The starting design is a nanobody that sits against a mostly helical face of its target, a bacterial TfoX C-terminal domain-containing protein. All structures and binding outcomes described here are predictions from a model, not measurements.

Target sequence: MSKLSDMENIGPTLEQRLINAGITTPIELRKLGSKSAYVILKEHDIDACINTLYALEGAIQGIRWHDLADDIKADLKRFADSEKK

Starting nanobody, numbered sequentially along the chain: QVQLQESGGGLVQPGGSLRLSCAASGFPSENALMSWVRQAPGEGREWVSSILESDGSTFYAKSVKGRFTIARDNVKNTLYLLMDSLKSDDTAVYYCAKFIILPHGAIKSWGQGTQVTVSS

Co-folded model of the target and the binder:
């Protein structure tokens, strides 16, 4: 069974945060999508930031977050900015 | 605007069970994440459980997995949290929340909370 930390951008620390929030498998993360997972993490972990959201989206797409398309990054930034409050 | 009203809290002994209800009103949304979040005295909020409105997938914090069940009655527009095997550290105010996930932000609506107290 694939682990979350087998996905791009997800190391042991982010994996543990996701597991603690009840997101335990790559299938679950893909079902939620990056934005929903980010919201759950924010309600559980005050340290979640824009880079977390980029990491989650890249993981779902199977690419490094640095390689996300510019319009995707802009979309995610708008979402993350609205979540700061 | 979504209105959320929790009920069903109370005092219960360790090992006991309780069912929380959350009556929801307002706009239907297929991309909503219906959630329970709790706050113990002197603590920050802790996410407990969510159900994804689009396909009914359920998610549980590690601390409650296997003990709590989230459910939704679409006819009554009501969210439930069935709590079994309650422990003293489950004592908290439990909030119902609706998170509508939009491309450029989440709309978050919160209920007023219902107190759950687990003590011998």
């Amino acid at each position: 069974m694939s682990k979350l930390s087998d996905m791009e951008n997800i190391g042991p620390t982010l994996e543990q945060r996701l597991i603690n929030a009840g997101i335990t498998t790559p299938i679950e993360l893909r079902k939620l999508g990056s934005k929903s997972a980010y919201v759950i993490l924010k309600e559980h972990d005050i340290d979640a930031c824009i880079n977390t959201l980029y990491a989650l989206e890249g993981a779902i797409q199977g690419i490094r977050w640095h390689d996300l398309a510019d319009d995707i990054k802009a979309d995610l930034k708008r979402f993350a900015d609205s979540e700061k409050k | 605007q979504v209105q959320l009203q929790e009920s069903g809290g109370g005092l219960v002994q360790p090992g006991g069970s309780l069912r929380l209800s959350c009556a929801a009103s307002g706009f239907p949304s297929e991309n909503a994440l219906m959630s329970w979040v709790r706050q113990a005295p002197g603590e920050g909020r802790e996410w407990v459980s969510s159900i994804l409105e689009s396909d009914g997938s359920t998610f549980y914090a590690k601390s409650v997995k296997g003990r709590f069940t989230i459910a939704r009655d679409n006819v009554k527009n009501t969210l439930y949290l069935l709590m079994d095997s309650l422990k003293s550290d489950d004592t908290a105010v439990y909030y119902c929340a609706k998170f509508i996930i939009l491309p450029h932000g989440a709309i978050k609506s919160w209920g007023q909370g219902t107190q759950v107290t687990v003590s011998s």

The binder's CDR3 supplies much of the interface. Its Phe99 rests on target Val39 and Glu43, its Ile101 lies against target Lys35, Val39 and Phe79, and its Lys108 forms salt bridges with target Glu43 and Glu83. Leu33 in CDR1 meets target Ile40, and Phe59 in CDR2 covers target Glu28 and Leu32. The framework also takes part, with Trp47 against target Ala21, Gly22, Ile40 and His44, and Trp110 against target Glu43. Each step mutates the baseline, meaning the best binder so far, and is compared with it.

The first step is Leu33→Asn/Pro103→Met/Gly105→Arg. The leucine contacts target Ile40, the proline makes a backbone hydrogen bond to target Lys35, and the glycine grazes target Phe79, Ser82 and Glu83. Computed binding goes down sharply, and the mutations are dropped. No reliable pose emerges. A polar amide may be a poor partner for target Ile40, though any of the three changes could be responsible.

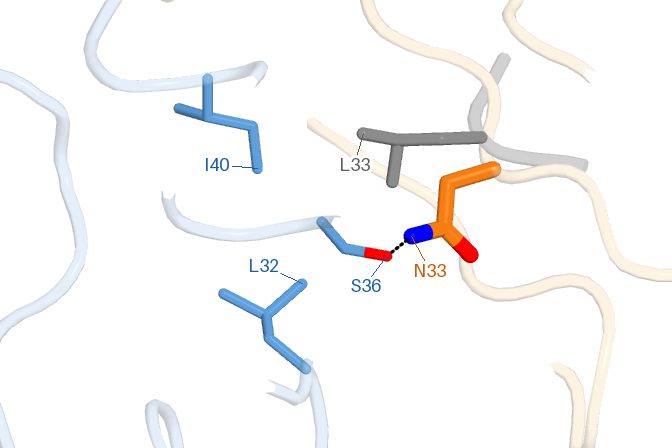
Leu33→Asn, with the old side chain in gray, the new one in orange, and target Leu32, Ser36 and Ile40 in blue. These views use one predicted model apiece and draw its polar contacts as dashes; the text follows the consensus of the predictions, so the two can differ.

Ser57→Trp/Gly105→Phe enlarges two residues at the margin, the serine just reaching target Lys31 and the glycine skirting target Phe79, Ser82 and Glu83. The modelled interaction gets stronger, and this variant becomes the baseline. Trp57 lies against target Ile27 and Lys31, while Phe105 makes little contact. Binder Asp55 gains a salt bridge to target Lys31 and binder His104 a hydrogen bond to target Arg78, although binder Ala106 loses its backbone bond to target Glu83. Either the added packing or an adjustment of CDR3 could account for the gain.

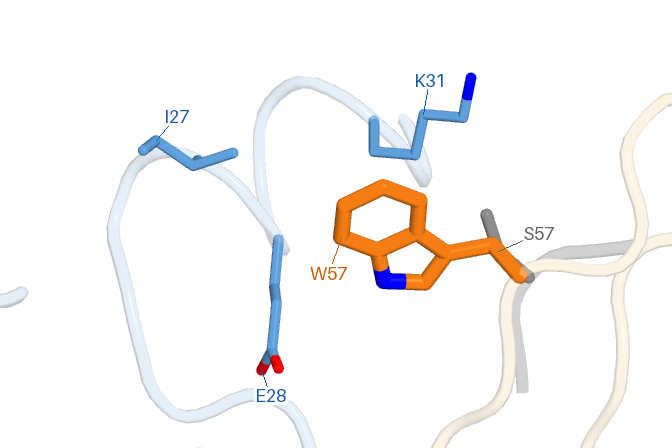
Ser57→Trp beside target Ile27, Glu28 and Lys31.

Next comes Pro103→Glu/His104→Glu/Phe105→Val. The proline has its backbone bond to target Lys35, the histidine hydrogen-bonds to target Arg78 and Ser82, and the phenylalanine brushes target Phe79 and Ser82. Computed binding goes down, so the baseline stands. Glu103 and Glu104 form salt bridges with target Lys35 and Arg78 respectively, and Val105 contacts target Ser82. Both glutamates also lie near target Asp75, whose repulsion may outweigh the new pairings.

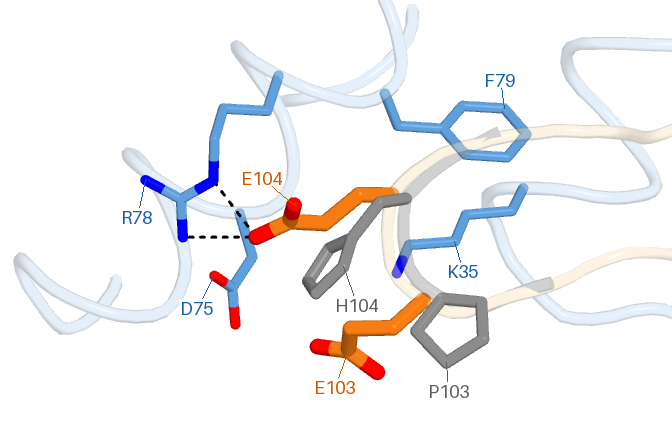
Pro103→Glu/His104→Glu with target Lys35, Asp75, Arg78 and Phe79.

In CDR2, Ser50→Thr/Phe59→Asp changes a serine with no lasting target contact and the ring that covers target Glu28 and Leu32. The modelled interaction is much weaker, and neither mutation is kept. The binder cannot be placed with confidence. A likely cause is that aspartate removes nonpolar packing while bringing a negative charge toward target Glu28.

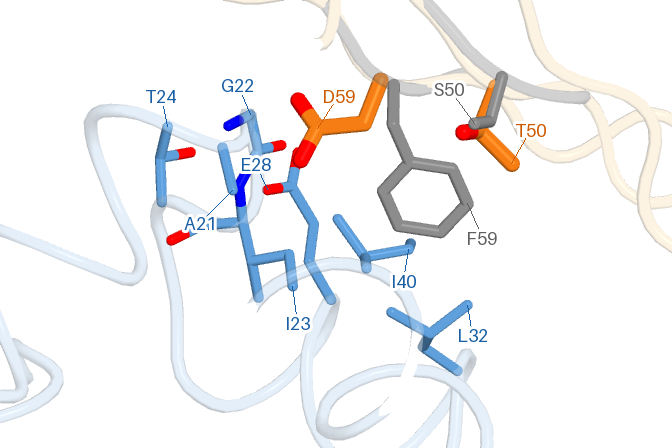
Ser50→Thr/Phe59→Asp laid onto the earlier pose, near target Thr24, Glu28, Leu32 and Ile40.

Asp55→Tyr/Ile101→Asp replaces the salt-bridge partner of target Lys31 and an isoleucine that now rests on target Ser36, Val39 and Phe79. Computed binding falls steeply, leaving the baseline unchanged. With no dependable pose the reason is uncertain, but a carboxylate would be costly to bury against valine and phenylalanine, which cannot replace its bonds to water.

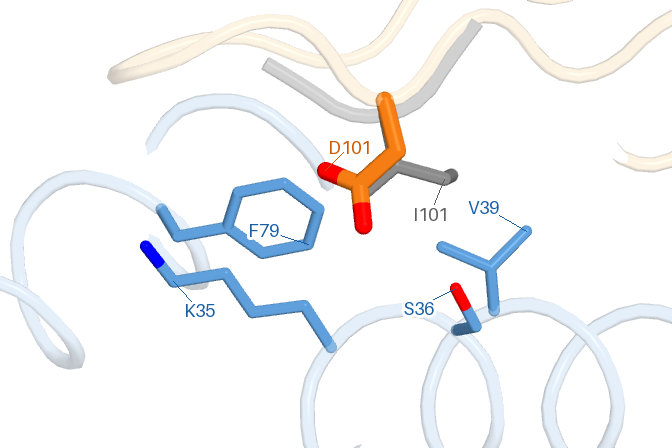
Ile101→Asp laid onto the earlier pose, with target Lys35, Ser36, Val39 and Phe79.

Ile101→Trp/Pro103→Val alters the same isoleucine along with the proline bonded to target Lys35. The modelled interaction gets weaker, and the pair is set aside. Val103 keeps the backbone bond, and Trp101 touches target Ser36 and Phe79 but not Val39. Some packing is gained elsewhere, yet binder Arg45 and Phe99 both lose hold of target Glu43, suggesting that the bulky indole shifts how the binder sits.

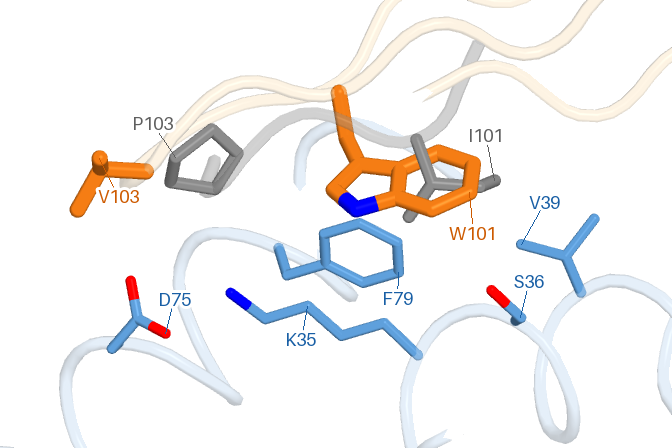
Ile101→Trp/Pro103→Val among target Lys35, Ser36, Val39, Asp75 and Phe79.

In Leu33→Tyr/Ala106→Arg, the leucine starts against target Leu32 and Ile40, while the alanine hardly reaches target Phe79, Ser82 and Glu83. A large drop in computed binding follows, and the baseline holds. Tyr33 contacts target Val39 and Ile40, and Arg106 lies along target Val39 and Phe79 to pair with target Glu83. However, the salt bridges from binder Lys108 to target Glu83 and from binder Arg45 to target Glu43 disappear, as does the contact of binder Trp47 with target Ile40. The larger side chains appear to displace existing partners.

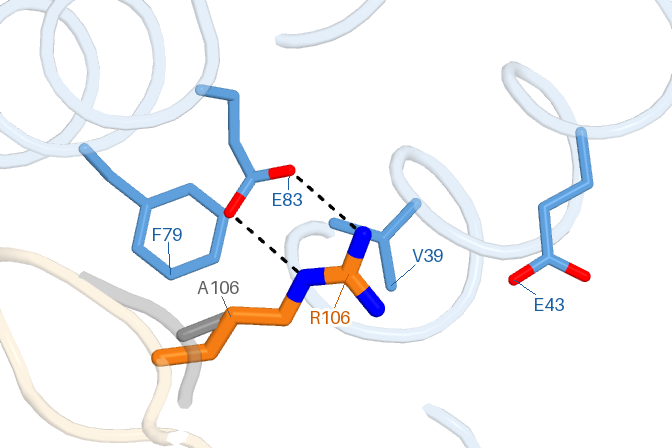
Ala106→Arg with target Val39, Glu43, Phe79 and Glu83.

Asp55→Ser/Ile101→Thr puts small hydroxyl-bearing residues in place of the aspartate paired with target Lys31 and the isoleucine on target Ser36, Val39 and Phe79. The modelled interaction weakens greatly, and the variant is discarded. It has no trustworthy pose. Threonine is branched like isoleucine but smaller and more polar, so it may cover the patch poorly, although the change at binder position 55 could also contribute.

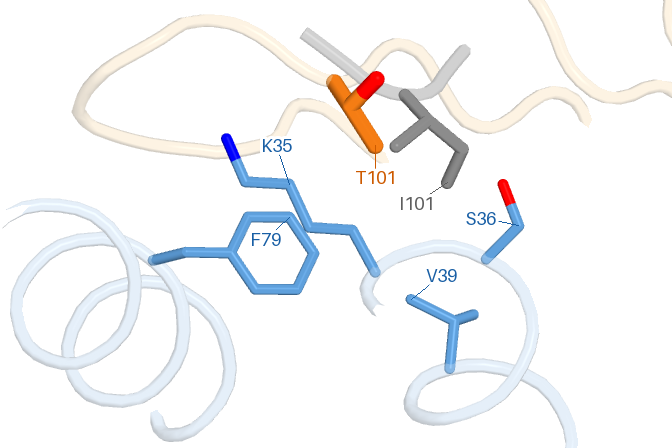
Ile101→Thr beside target Lys35, Ser36, Val39 and Phe79.

The following step is Trp57→Ser/Leu102→Phe/Ala106→Val. The tryptophan lies on target Ile27 and Lys31, the leucine skims target Lys35 and Phe79, and the alanine skims target Phe79, Ser82 and Glu83. Computed binding goes up, and all three mutations are carried forward. Val106 settles against target Val39, Phe79 and Glu83, whereas Ser57 and Phe102 make only faint contact. In the framework, Glu46 now meets target His44 and Trp47 forms a backbone-to-backbone hydrogen bond with target Glu43. Valine plausibly fills space that alanine leaves open without crowding its neighbours. The gain comes despite losing both the tryptophan and the bridge from binder Asp55 to target Lys31, which points to binder position 101 as the likelier source of the losses when 55 and 101 change together.

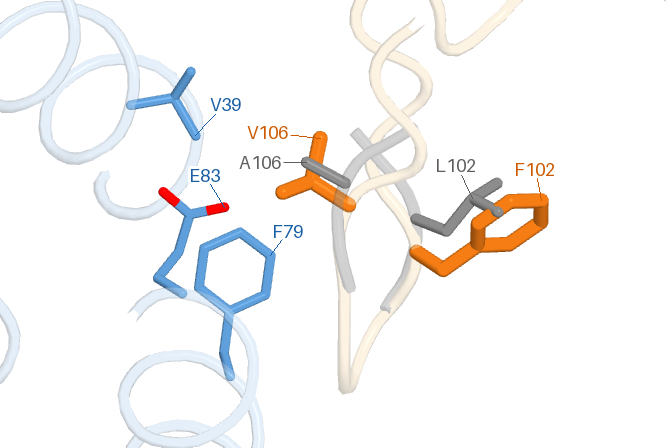
Leu102→Phe/Ala106→Val with target Val39, Phe79 and Glu83.

Ser57→Thr/Phe59→Gly/Phe102→Trp removes the ring lying across target Glu28, Lys31 and Leu32, and changes two peripheral residues, one near target Lys31 and the other near target Lys35 and Phe79. The modelled interaction becomes far weaker, and nothing is retained. The binder adopts a different pose, with Thr57 and Gly59 grazing target Met1 and Trp102 grazing target Lys31. This would fit a role for binder Phe59 in anchoring the original orientation.

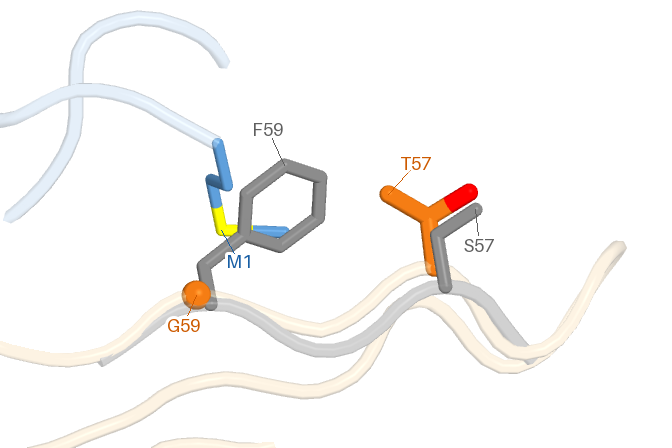
Ser57→Thr/Phe59→Gly near target Met1, with the old binder laid onto the new pose.

Phe59→Leu/Lys108→Tyr exchanges that same ring and the lysine bridging target Glu43 and Glu83. Computed binding goes down by a wide margin, so the baseline remains. Leu59 reaches only target Leu32. Tyr108 touches and hydrogen-bonds to target Glu83, but a neutral side chain cannot replace the salt bridges, and the recently gained framework contacts are lost. Reduced packing and lost charge pairing may both contribute.

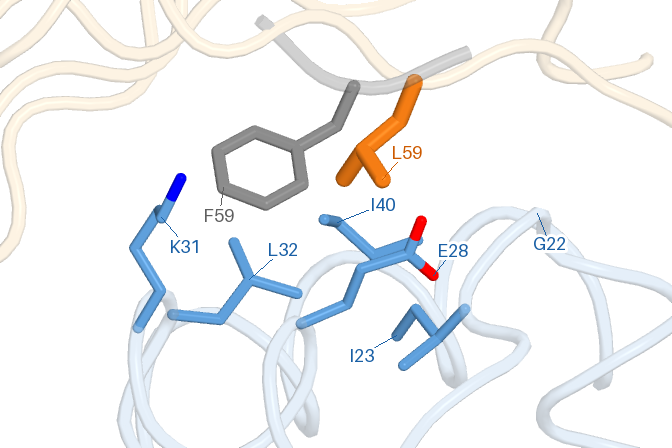
Phe59→Leu with target Glu28, Lys31, Leu32 and their neighbours.

Leu33→Val/Phe102→Trp/Pro103→Lys involves the leucine on target Ile40, the phenylalanine at the edge of target Lys35 and Phe79, and the proline bonded to target Lys35. The result is a much weaker modelled interaction, and the mutations are dropped. All three positions keep their contacts, and Lys103 adds one with target Asp75, but binder Glu46 leaves target His44 and binder Trp47 loses its backbone bonds to target Glu43 and His44. The cost may lie in the framework's fit, since the local contacts do not explain it.

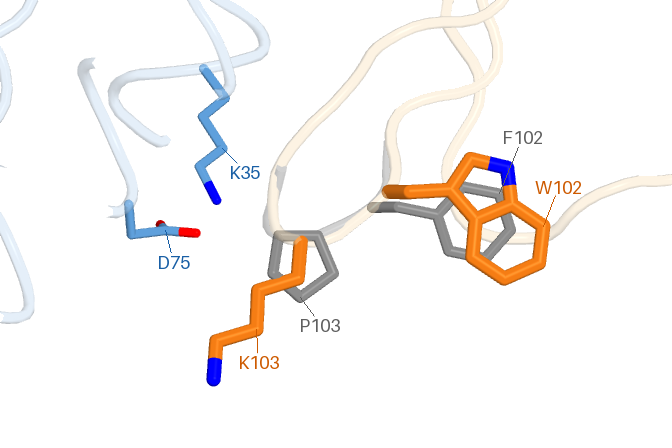
Phe102→Trp/Pro103→Lys beside target Lys35 and Asp75.

Phe105→Lys is a single mutation of a residue that only brushes target Phe79 and Ser82. Computed binding goes up, and the lysine joins the baseline. Its contact is just as light, and binder His104 loses a contact with target Asp75, so the interface offers no clear explanation. Lysine may suit a position that is probably exposed to water, or be attracted at a distance to acidic residues such as target Glu83.

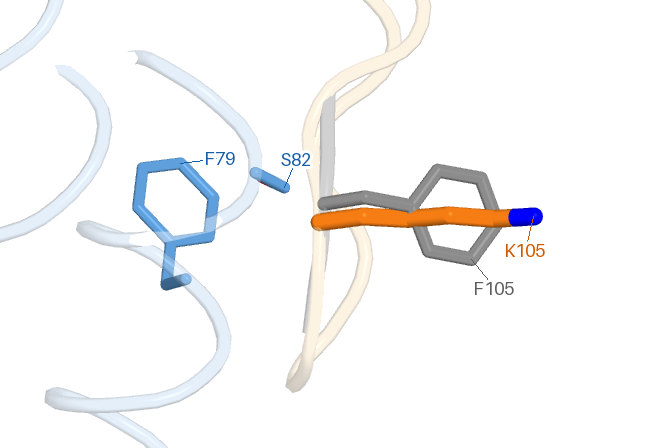
Phe105→Lys next to target Phe79 and Ser82.

Phe59→Pro/Lys105→Ser replaces this lysine together with the ring on target Glu28 and Leu32. The modelled interaction gets weaker, and the baseline is kept. Pro59 has no steady partner and Ser105 stays peripheral. Binder Leu52 picks up target Leu32, perhaps compensating in part, but binder Leu33 leaves target Ile40, and binder Lys62 and Lys65 lose hydrogen bonds to the target loop at Ala21 and Gly22. Removing the aromatic ring probably loosens this side of the interface.

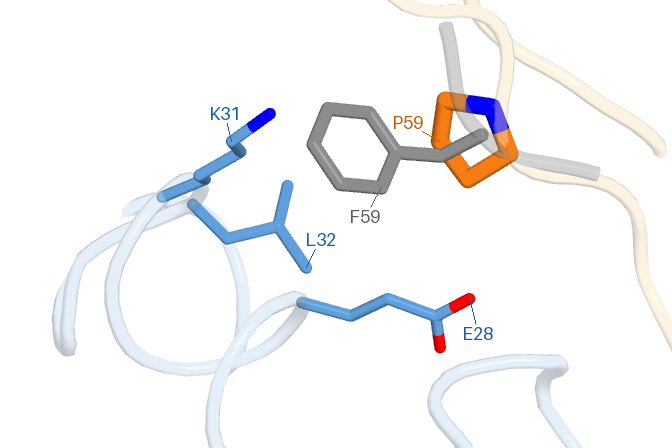
Phe59→Pro with target Glu28, Lys31 and Leu32.

Lys105→Tyr changes only the lysine bordering target Phe79 and Ser82. Computed binding drops sharply, so lysine stays. The tyrosine touches the same residues just as lightly, while binder Leu33, Trp47 and Lys62 each lose an interaction, with target Ser36, His44 and Asn20 respectively. Lysine is again preferred to an aromatic residue, but the local contacts do not account for the size of the effect.

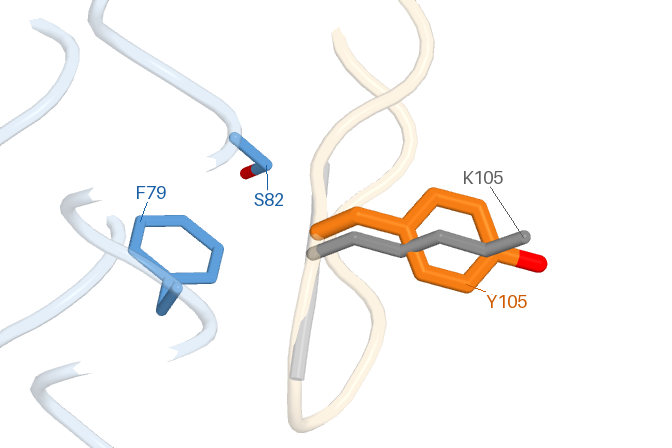
Lys105→Tyr next to target Phe79 and Ser82.

Glu30→Ser/Phe102→Leu/Lys105→Tyr combines that mutation with changes to a CDR1 glutamate lacking any stable target contact and the phenylalanine near target Lys35 and Phe79. The modelled interaction is again far weaker, and the variant is not adopted. None of the new residues engages the target closely, and binder Leu33, Glu46 and Trp47 lose interactions with target Ser36, His44 and Glu43 respectively. The tyrosine could explain the loss alone, leaving the effects of the other two mutations unresolved.

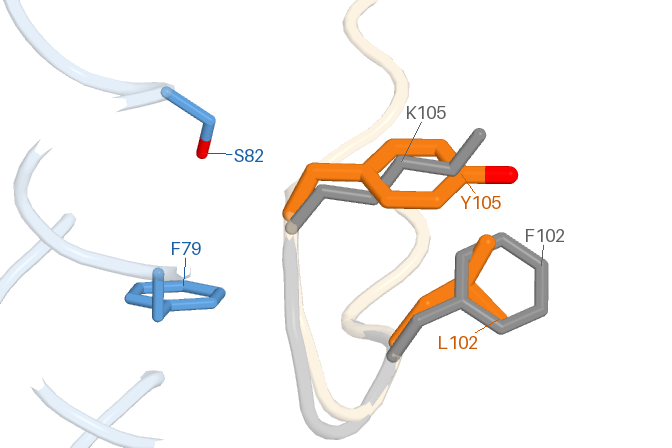
Phe102→Leu/Lys105→Tyr with target Phe79 and Ser82.

The best design overall differs from the start by Leu102→Phe/Gly105→Lys/Ala106→Val, position 57 having returned to serine. Its computed binding is far stronger than that of the starting nanobody, and its interface is predicted with confidence.

Final sequence: QVQLQESGGGLVQPGGSLRLSCAASGFPSENALMSWVRQAPGEGREWVSSILESDGSTFYAKSVKGRFTIARDNVKNTLYLLMDSLKSDDTAVYYCAKFIIFPHKVIKSWGQGTQVTVSS

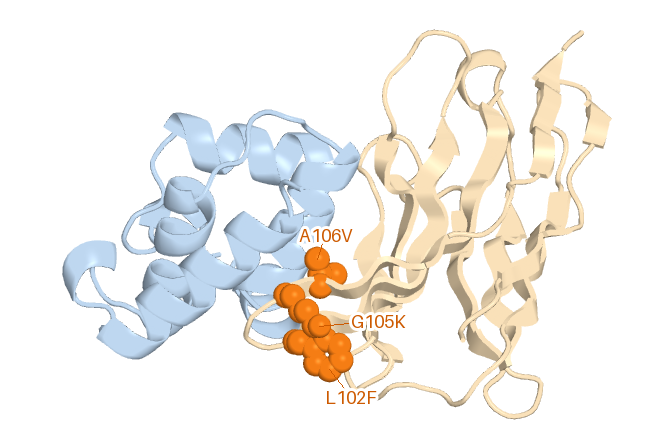
The final complex, with the target in pale blue, the binder in pale orange, and side chains that differ from the start as orange spheres.

The predictions favor a binder that covers the nonpolar patch around target Val39 and Phe79 with well-fitted hydrophobic side chains, here Phe99, Ile101 and Val106. They also favor phenylalanine at binder position 59 over target Glu28 and Leu32, and leucine at binder position 33 against target Ile40. Target Glu43 and Glu83 are best met by positive charge, with binder Lys108 bridging both and binder Arg45 joining at the former. The framework completes the interface, with Trp47 on target Ile40, Glu43 and His44, and Lys62 and Lys65 bonded to the target loop. At binder position 105, lysine is preferred to phenylalanine or tyrosine despite its scant contact. Only this last preference is isolated by single mutations, and the others are inferred from contacts and combined changes.

On the same evidence, the predictions disfavor polar or oversized residues at binder position 101, loss of the aromatic ring at 59 or the charge at 108, and acidic residues at 103 and 104 near target Asp75. They also argue against bulky side chains at binder positions 33 and 106, where new contacts seem to come at the expense of those already holding the binder in place.